The target is 6-carboxy-5,6,7,8-tetrahydropterin synthase from a bacterium of the phylum Planctomycetota, an enzyme family known for its part in making the modified tRNA base queuosine. The sequence used here may be one domain of the full protein.

Target sequence: MLVVVYQLSVKTSFSAAHALVLSGKREQVHGHDWHLTVLVEGAVLDEDGLLCDFHALESLVDRIVAPFRNADLNAAEAFSGRNPSAENVVEFIGRALVLELPAEIRLARISVTEAPGCVAHWIPDHADERIIP

The site combines helices and loops. Its greasy part includes the target's Ala56, Leu57, Leu60, Ile64 and Phe92 on helices, and Leu101, Pro102 and Pro133 in loops. Among these sit two charged helix residues, the positive Arg63 and the negative Glu100.

The binder is a nanobody, a single antibody domain that reaches its target mostly through three loops, CDR1, CDR2 and CDR3. Residues are numbered sequentially along each chain, not by an antibody scheme.

Starting binder sequence: QVQLVESGGGLVQAGGSLRLSCAASGYTYSISIMGWYRQAPGKERELVAGIGTIFDRTYYADSVKGRFTISRDNAKNTVYLQMNSLKPEDTAVYYCAARGFSSTSPSYWGQGTQVTVSS

Modelled complex:
């Protein structure tokens, strides 16, 4: 049986600094422009033919990343006790999205770049999406 | 930075209804999910219902599905819990709670309001 799936993406960016602890040594704090791509999917359109409102999706993403804008990620509560690596950053944002997205819409993938050509992806395990806050 | 104020608790007979309200103030831009937890004497605090602030996605405990309804008003800083078909086992202190976008659990709690359902 064939199932039609629509996908929507939104992109945004934010400037943030971080320092990683690598092999027990802390690197110097340095800044990046982080480019975020959010890909959502679903099979059911509303009466206006929309999977979801792009403006609402953009607003959700902006609220999640607002504490990171022009900030030192090492000081963010989100990364207390762990490196704010691209992997940890993209996973945190993805998990926050999953909690807010409508039940009929899934996060297919979220991606962040911290440098040209270097992209970290997070693909949620849909079983974990059933965890309630 | 966020304050939550509950109202609407009280004493009601089994089968009756109550409506709880929770108004949020302060830096409400940071609030991702608002909702209600309850705690009966000698029991752990448990989630009752929650609602997201962007898409109004709702969450309910199995024990209250079909009887309780959570909603947000147009001001978007107040949530309501309509509790219908109340049972004595719904007796508890009900706490409003709010979770930020950058948090994994509720960061803000109200003072609680008592709901007592008599036979």
């Amino acid at each position: 049986m064939l199932v039609v799936v629509y996908q929507l993406s939104v992109k945004t960016s934010f400037s943030a600094a971080h320092a990683l602890v690598l092999s027990g040594k802390r690197e110097q704090v340095h800044g990046h422009d982080w480019h975020l791509t959010v890909l959502v999917e679903g099979a059911v359109l509303d009466e206006d033919g929309l999977l979801c409102d792009f403006h609402a999706l953009e607003s959700l993403v902006d609220r999640i990343v607002a504490p990171f804008r022009n900030a030192d990620l090492n000081a963010a509560e989100a990364f207390s006790g762990r490196n704010p690596s691209a992997e940890n950053v993209v996973e945190f944002i993805g998990r926050a999205l999953v909690l807010e997205l409508p039940a009929e819409i899934r996060l297919a993938r979220i991606s962040v770049t911290e440098a040209p050509g270097c992209v970290a992806h997070w693909i949620p395990d849909h079983a974990d999406e059933r965890i309630i806050p | 930075q966020v304050q939550l104020v509950e109202s609407g608790g009280g004493l009601v007979q089994a089968g009756g209804s109550l409506r709880l309200s929770c108004a949020a103030s302060g830096y409400t831009y940071s609030i991702s999910i608002m909702g209600w937890y309850r705690q009966a004497p000698g029991k752990e605090r448990e989630l009752v219902a929650g609602i997201g602030t962007i898409f109004d996605r709702t969450y309910y405990a199995d024990s209250v599905k079909g009887r309780f309804t959570i909603s947000r008003d147009n001001a978007k800083n107040t949530v309501y819990l309509q509790m219908n078909s109340l049972k004595p086992e719904d007796t508890a202190v009900y706490y409003c709670a709010a979770r930020g976008f950058s948090s994994t659990s509720p960061s803000y709690w109200g003072q609680g309001t008592q709901v007592t359902v008599s036979s």

In the starting model, the binder's Phe55 and Ile54 in CDR2 cover much of the greasy helix surface, Arg57 reaches the loop beside it, and Phe101 in CDR3 lies over the target's Leu60, Arg63 and Ile64. All structures and all verdicts on binding below are computed; none has been measured in an experiment.

What happens if Arg99, in the binder's CDR3, becomes glutamine, Arg99Gln? The mutant is expected to be a much weaker binder, so the starting design remains the current lead. Arg99 only grazes the target's Leu99 and Pro133, and with glutamine the model finds no placement it can trust. Glutamine is polar but uncharged, so the lost positive charge may matter, though such faint contacts hardly explain so large a drop.

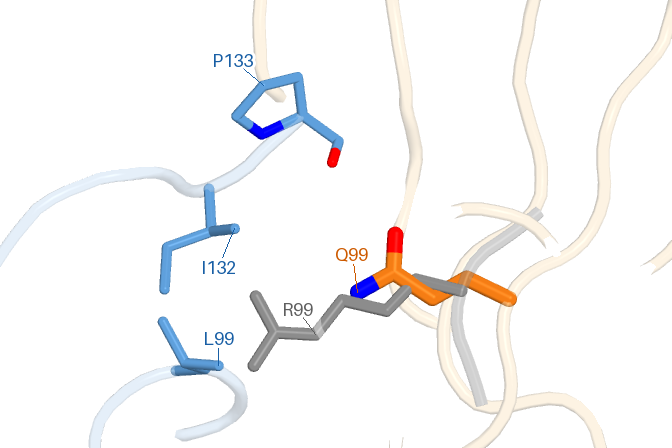
Arg99Gln, with the old side chain in gray, the new one in orange and the target's Leu99, Ile132 and Pro133 in blue. Here and below, any dashes link polar atoms that lie close in one sampled model; only those that persist from model to model count as bonds in the text.

Does Ser103, also in CDR3, do better as isoleucine, Ser103Ile? Much weaker binding is predicted, and the lead is unchanged. The serine makes only slight contact with the target's Glu77 and Phe92; the mutant has no reliable modelled position at all. A bulkier, greasy side chain may suit this spot poorly, but the contacts do not show why the effect is so large.

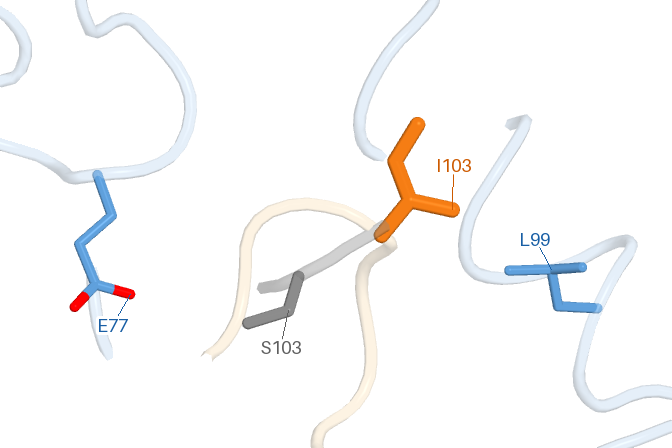
Ser103Ile, drawn with the target's Glu77 and Leu99.

Phenylalanine and tyrosine differ by one hydroxyl group. What does adding it at CDR3 position 101 do, in Phe101Tyr? This mutant is expected to be a stronger binder and becomes the current lead. The tyrosine keeps the ring against the target's Leu60, Arg63 and Ile64, and adds contact and a hydrogen bond with Glu100. The binder's Ser102 loses its contact with the target's Phe92. The likely benefit is that the hydroxyl gives a polar partner to Glu100 without giving up the aromatic surface.

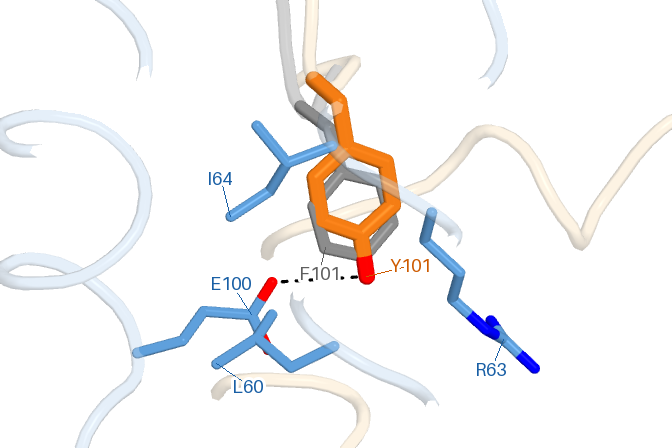
Phe101Tyr, drawn with the target's Leu60, Arg63, Ile64 and Glu100.

Now consider CDR2. Can leucine replace the aromatic ring at position 55, in Phe55Leu? The prediction is a much weaker binder, and Phe55 stays. In the lead, this ring covers the target's Ala56, Leu57, Leu60, Leu101 and Pro102. With leucine, no dependable pose remains. Leucine is also greasy, so the probable loss is the ring's broad, flat surface.

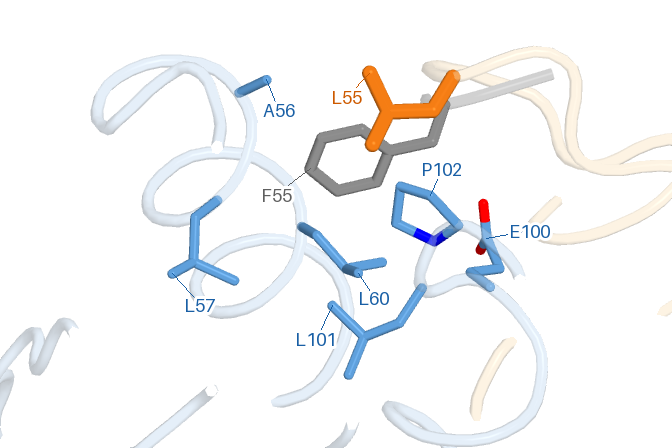
Phe55Leu, laid onto the earlier design's pose, with the target's Ala56, Leu57, Leu60, Glu100, Leu101 and Pro102.

Next door, what if Ile54 becomes its isomer leucine, Ile54Leu? The mutant is expected to bind much more weakly, and the lead holds. Ile54 rests against the target's Ala56, Leu60 and Arg63, while its backbone hydrogen-bonds to Glu100; none of this can be modelled with confidence for leucine. As the two side chains are equally large and greasy, the difference presumably lies in where they branch.

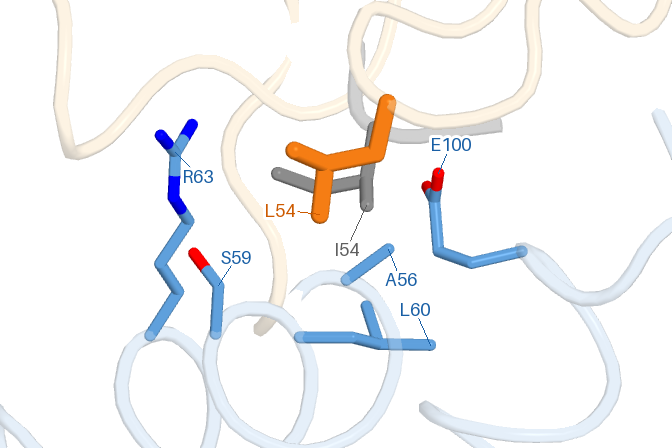
Ile54Leu, drawn with the target's Ala56, Ser59, Leu60, Arg63 and Glu100.

Would a large aromatic side chain help at CDR1 position 31, in Ile31Trp? Weaker binding is expected, so isoleucine is retained. Both side chains make only marginal contact with the target's Arg63, so the extra bulk earns nothing visible. Meanwhile, the binder's Ser32 loses its hydrogen bond to Glu100. Tryptophan's size may disturb its neighbor.

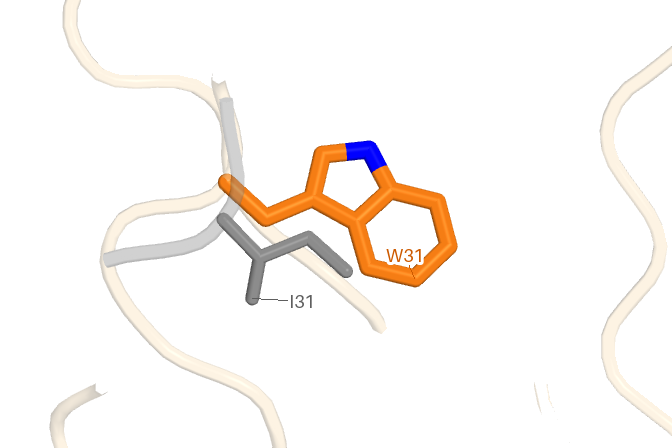
Ile31Trp, where no target residue is close enough to be drawn.

What if CDR1 position 33 is stripped of its side chain, in Ile33Gly? The result is a weaker predicted binder, and the lead is kept. Ile33 lies against the target's Leu99 and Pro133; glycine has only a trace of contact with Pro133. Thr28 and Tyr29 of the binder gain contacts around the target's Asp62 and Arg63, but Ser32 loses its bond to Glu100, and Tyr59 loses its contacts with Leu99 and Pro133. Losing a greasy side chain from a greasy spot is a plausible cause.

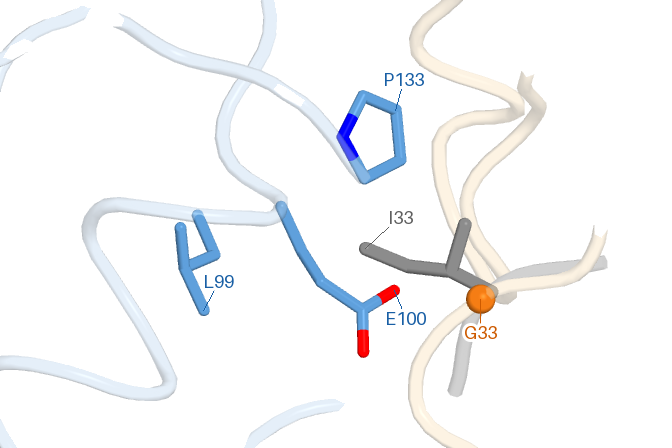
Ile33Gly, drawn with the target's Leu99, Glu100 and Pro133.

Could a differently branched side chain serve at CDR2 position 55, in Phe55Ile? Again the mutant is predicted to be a far weaker binder, and Phe55 remains in the lead. The contacts with the target's Ala56, Leu57, Leu60, Leu101 and Pro102 give way to an interface the model cannot place reliably. Isoleucine is greasy but has no ring, which again points to aromatic surface as the likely need.

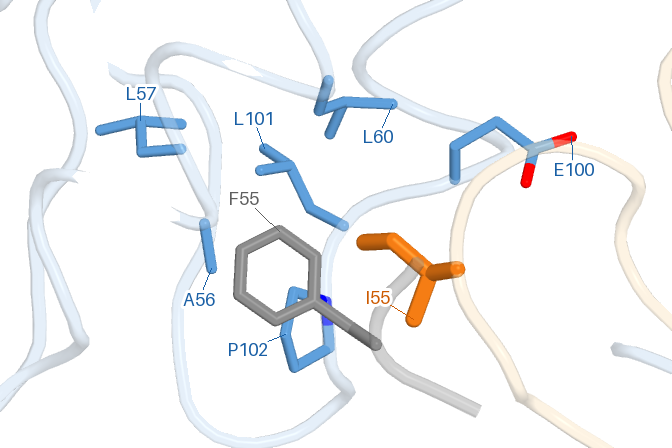
Phe55Ile, drawn with the target's Ala56, Leu57, Leu60, Glu100, Leu101 and Pro102.

What does a negative charge do at CDR1 position 29, in Tyr29Asp? It is expected to make a binder of about equal strength, and the lead does not change. Tyrosine hydrogen-bonds to the target's Asp62 and lies against Arg63; aspartate instead forms a salt bridge with Arg63. Elsewhere, the binder's Tyr59, Arg99 and Tyr101 each lose a contact. The attraction between opposite charges may offset what disappears.

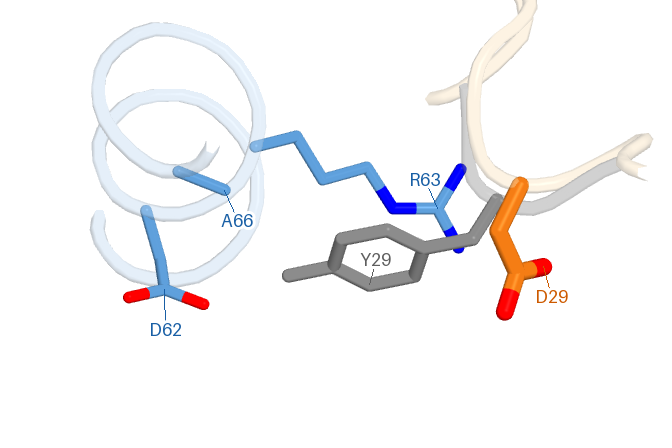
Tyr29Asp, drawn with the target's Asp62, Arg63 and Ala66.

How much can removing one methyl group matter at CDR2 position 53, in Thr53Ser? A stronger binder is predicted, and this mutant takes over as the current lead. The backbone hydrogen bond from position 53 to the target's Glu100 is the same before and after; the one visible gain is contact between the binder's Arg99 and Pro133. The smaller side chain may let the loop settle more easily, but the contacts do not settle the question.

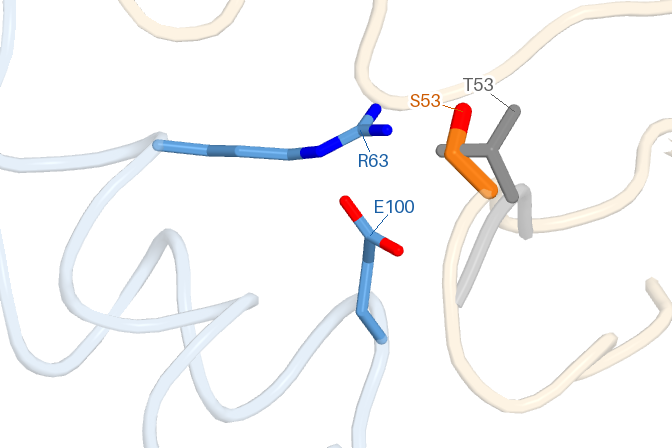
Thr53Ser, drawn with the target's Arg63 and Glu100.

At CDR2 position 57, can one positive side chain stand in for another, in Arg57Lys? Binding is expected to be about the same, and the lead keeps arginine. Arg57 touches the target's Glu100, Leu101, Pro102 and Ala103 and hydrogen-bonds to the backbone of Val98 and Leu101. Lysine holds on to Glu100, Pro102 and the bond to Leu101's backbone, while the binder's Tyr29 and Ile31 gain contacts near Arg63. Keeping the positive charge beside negative Glu100 probably helps.

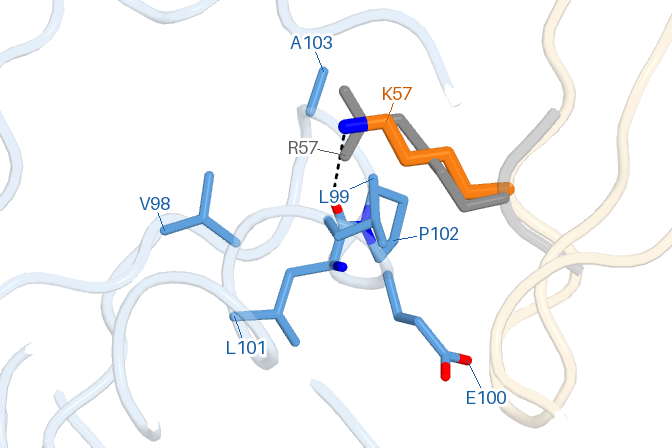
Arg57Lys, drawn with the target's Val98, Leu99, Glu100, Leu101, Pro102 and Ala103.

And if position 57 takes a short, uncharged side chain, in Arg57Asn? This mutant is expected to be a much weaker binder, leaving the lead in place. Asparagine touches only the target's Pro102, and both of the arginine's hydrogen bonds vanish. The binder's Tyr59 also loses its bond to Leu99's backbone and its contact with Ile131. New contacts from Tyr29 and Ser53 do not make up for this, probably because both reach and charge are gone.

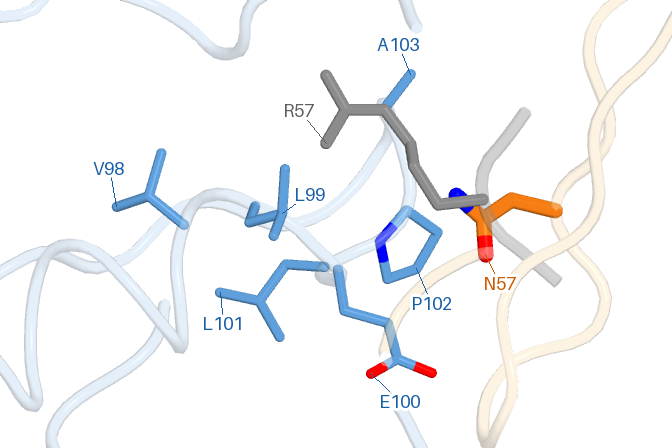
Arg57Asn, drawn with the target's Val98, Leu99, Glu100, Leu101, Pro102 and Ala103.

What if four changes arrive together, Ile54Val in CDR2 with Arg99Lys, Gly100Ala and Thr104Leu in CDR3? The combined mutant is expected to be a stronger binder and becomes the current lead. Val54 still covers the target's Ala56, Leu60 and Arg63 but loses its backbone bond to Glu100. Lys99 touches Leu99 where Arg99 touched Pro133, and Ala100, like the glycine before it, has no steady contact. Leu104 newly meets Phe92, Arg95 and Ala96. The binder's Ile33 and Ser53 gain contacts with Glu100, while Tyr29 and Ser32 lose theirs with the target. Added greasy contact from Leu104 may contribute, but nothing here isolates any one change.

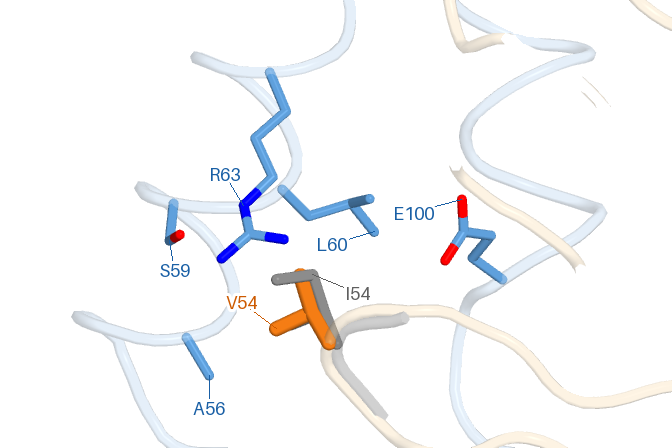
Ile54Val, one of the four changes, drawn with the target's Ala56, Ser59, Leu60, Arg63 and Glu100.

Does a long, positively charged chain work at CDR2 position 55, in Phe55Lys? Predicted binding is far weaker, and phenylalanine stays. The ring's contacts with the target's Ala56, Leu57, Leu60, Leu101 and Pro102 have no credible replacement in the model. A charge set among greasy residues, with no ring to cover them, is a likely reason.

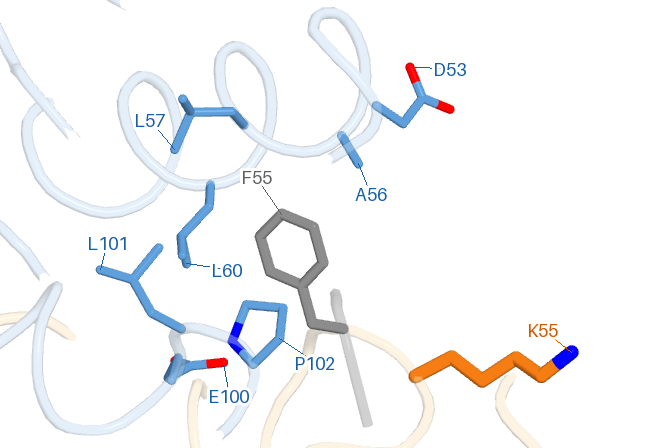
Phe55Lys, laid onto the earlier design's pose, with the target's Asp53, Ala56, Leu57, Leu60, Glu100, Leu101 and Pro102.

Does Arg57Lys behave differently in CDR2 of this newer lead? No real difference in binding is expected, and arginine is kept. Lysine gives up contact with the target's Pro102 and Ala103 but retains Glu100, Leu101 and the hydrogen bond to Leu101's backbone. The shared positive charge again seems the feature that counts.

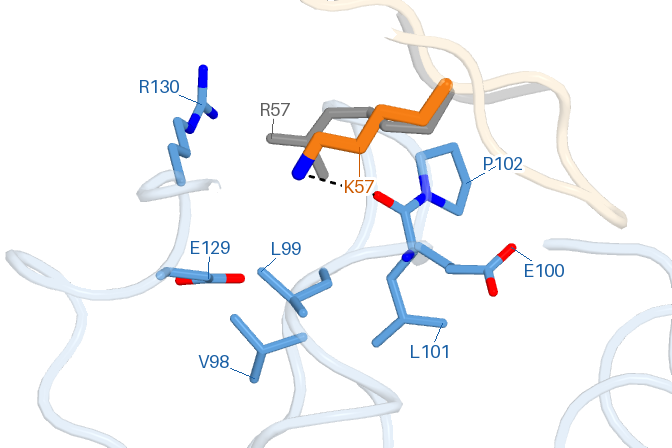
Arg57Lys in the newer lead, drawn with the target's Val98, Leu99, Glu100, Leu101, Pro102, Glu129 and Arg130.

What follows from Val54Ile and Phe55Val in CDR2 made together with Ser103Arg and Ser105Thr in CDR3? The mutant is expected to be a much weaker binder, so none of the four is adopted. No trustworthy pose survives, and the contacts of Val54 and Phe55 with the target's helix go with it. Losing the ring at 55 is a reasonable suspect, since other ringless side chains fail there, but the four changes cannot be separated.

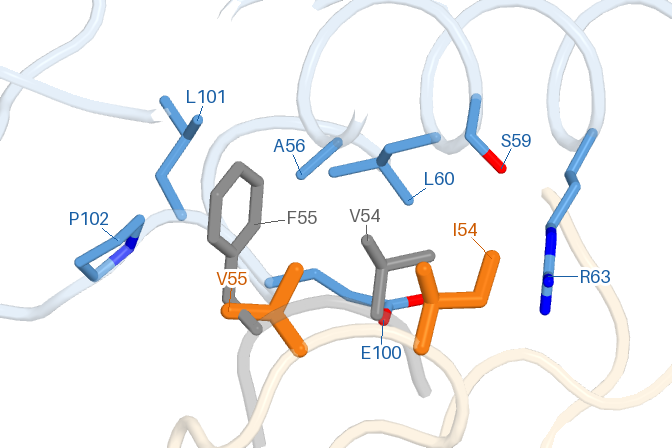
Phe55Val and Val54Ile, laid onto the earlier design's pose, with the target's Ala56, Ser59, Leu60, Arg63, Glu100, Leu101 and Pro102.

Finally, how does the lead respond to Ser53Asp and Arg57Gln in CDR2 combined with Ser102Gly and Ser105Glu in CDR3? Much weaker binding is predicted, and the lead stands. The binder shifts on the target. Asp53 forms a salt bridge with Arg63 but drops both of Ser53's hydrogen bonds to Glu100; Gln57 keeps only a bond to Glu100's backbone; Gly102 loses contact with Pro67; and Glu105 has no steady contact. Adding negative charge and removing positive charge near Glu100 probably hurts, though the blame cannot be divided.

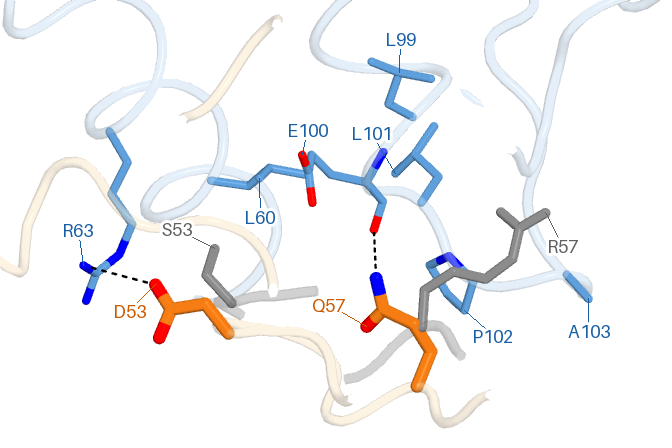
Arg57Gln and Ser53Asp, drawn with the target's Leu60, Arg63, Leu99, Glu100, Leu101, Pro102 and Ala103.

The best design overall is therefore the lead carrying Phe101Tyr, Thr53Ser, Ile54Val, Arg99Lys, Gly100Ala and Thr104Leu, predicted to bind far more strongly than the starting design.

Final binder sequence: QVQLVESGGGLVQAGGSLRLSCAASGYTYSISIMGWYRQAPGKERELVAGIGSVFDRTYYADSVKGRFTISRDNAKNTVYLQMNSLKPEDTAVYYCAAKAYSSLSPSYWGQGTQVTVSS

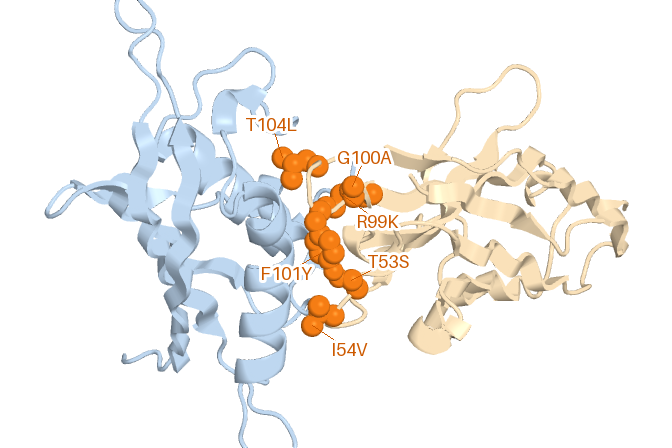
The whole final complex, with the target in pale blue, the binder in pale orange and the side chains that differ from the start as orange spheres.

What, then, does this target want from a binder? The predictions favor an aromatic anchor at position 55, where phenylalanine covers the greasy ground between the target's Ala56 and Pro102; leucine, isoleucine and lysine all fail there, as does a combination containing valine. Beside it, position 54 suits isoleucine or valine, but not leucine. Position 57 wants a long, positive side chain near Glu100: arginine and lysine are about equal, asparagine is much worse, and glutamine appears only in a failed combination.

Around Glu100, small Ser53 and the hydroxyl-bearing ring of Tyr101 are favored, and extra negative charge at 53 looks risky. Ile33 supplies greasy contact that glycine cannot. At position 99 a positive charge seems the safer choice, since glutamine fails alone while lysine is accepted among other changes. Leu104 adds greasy contact with Phe92, but its own value is untested. Position 29 accepts tyrosine or aspartate, whereas tryptophan at 31 and isoleucine at 103 are best avoided.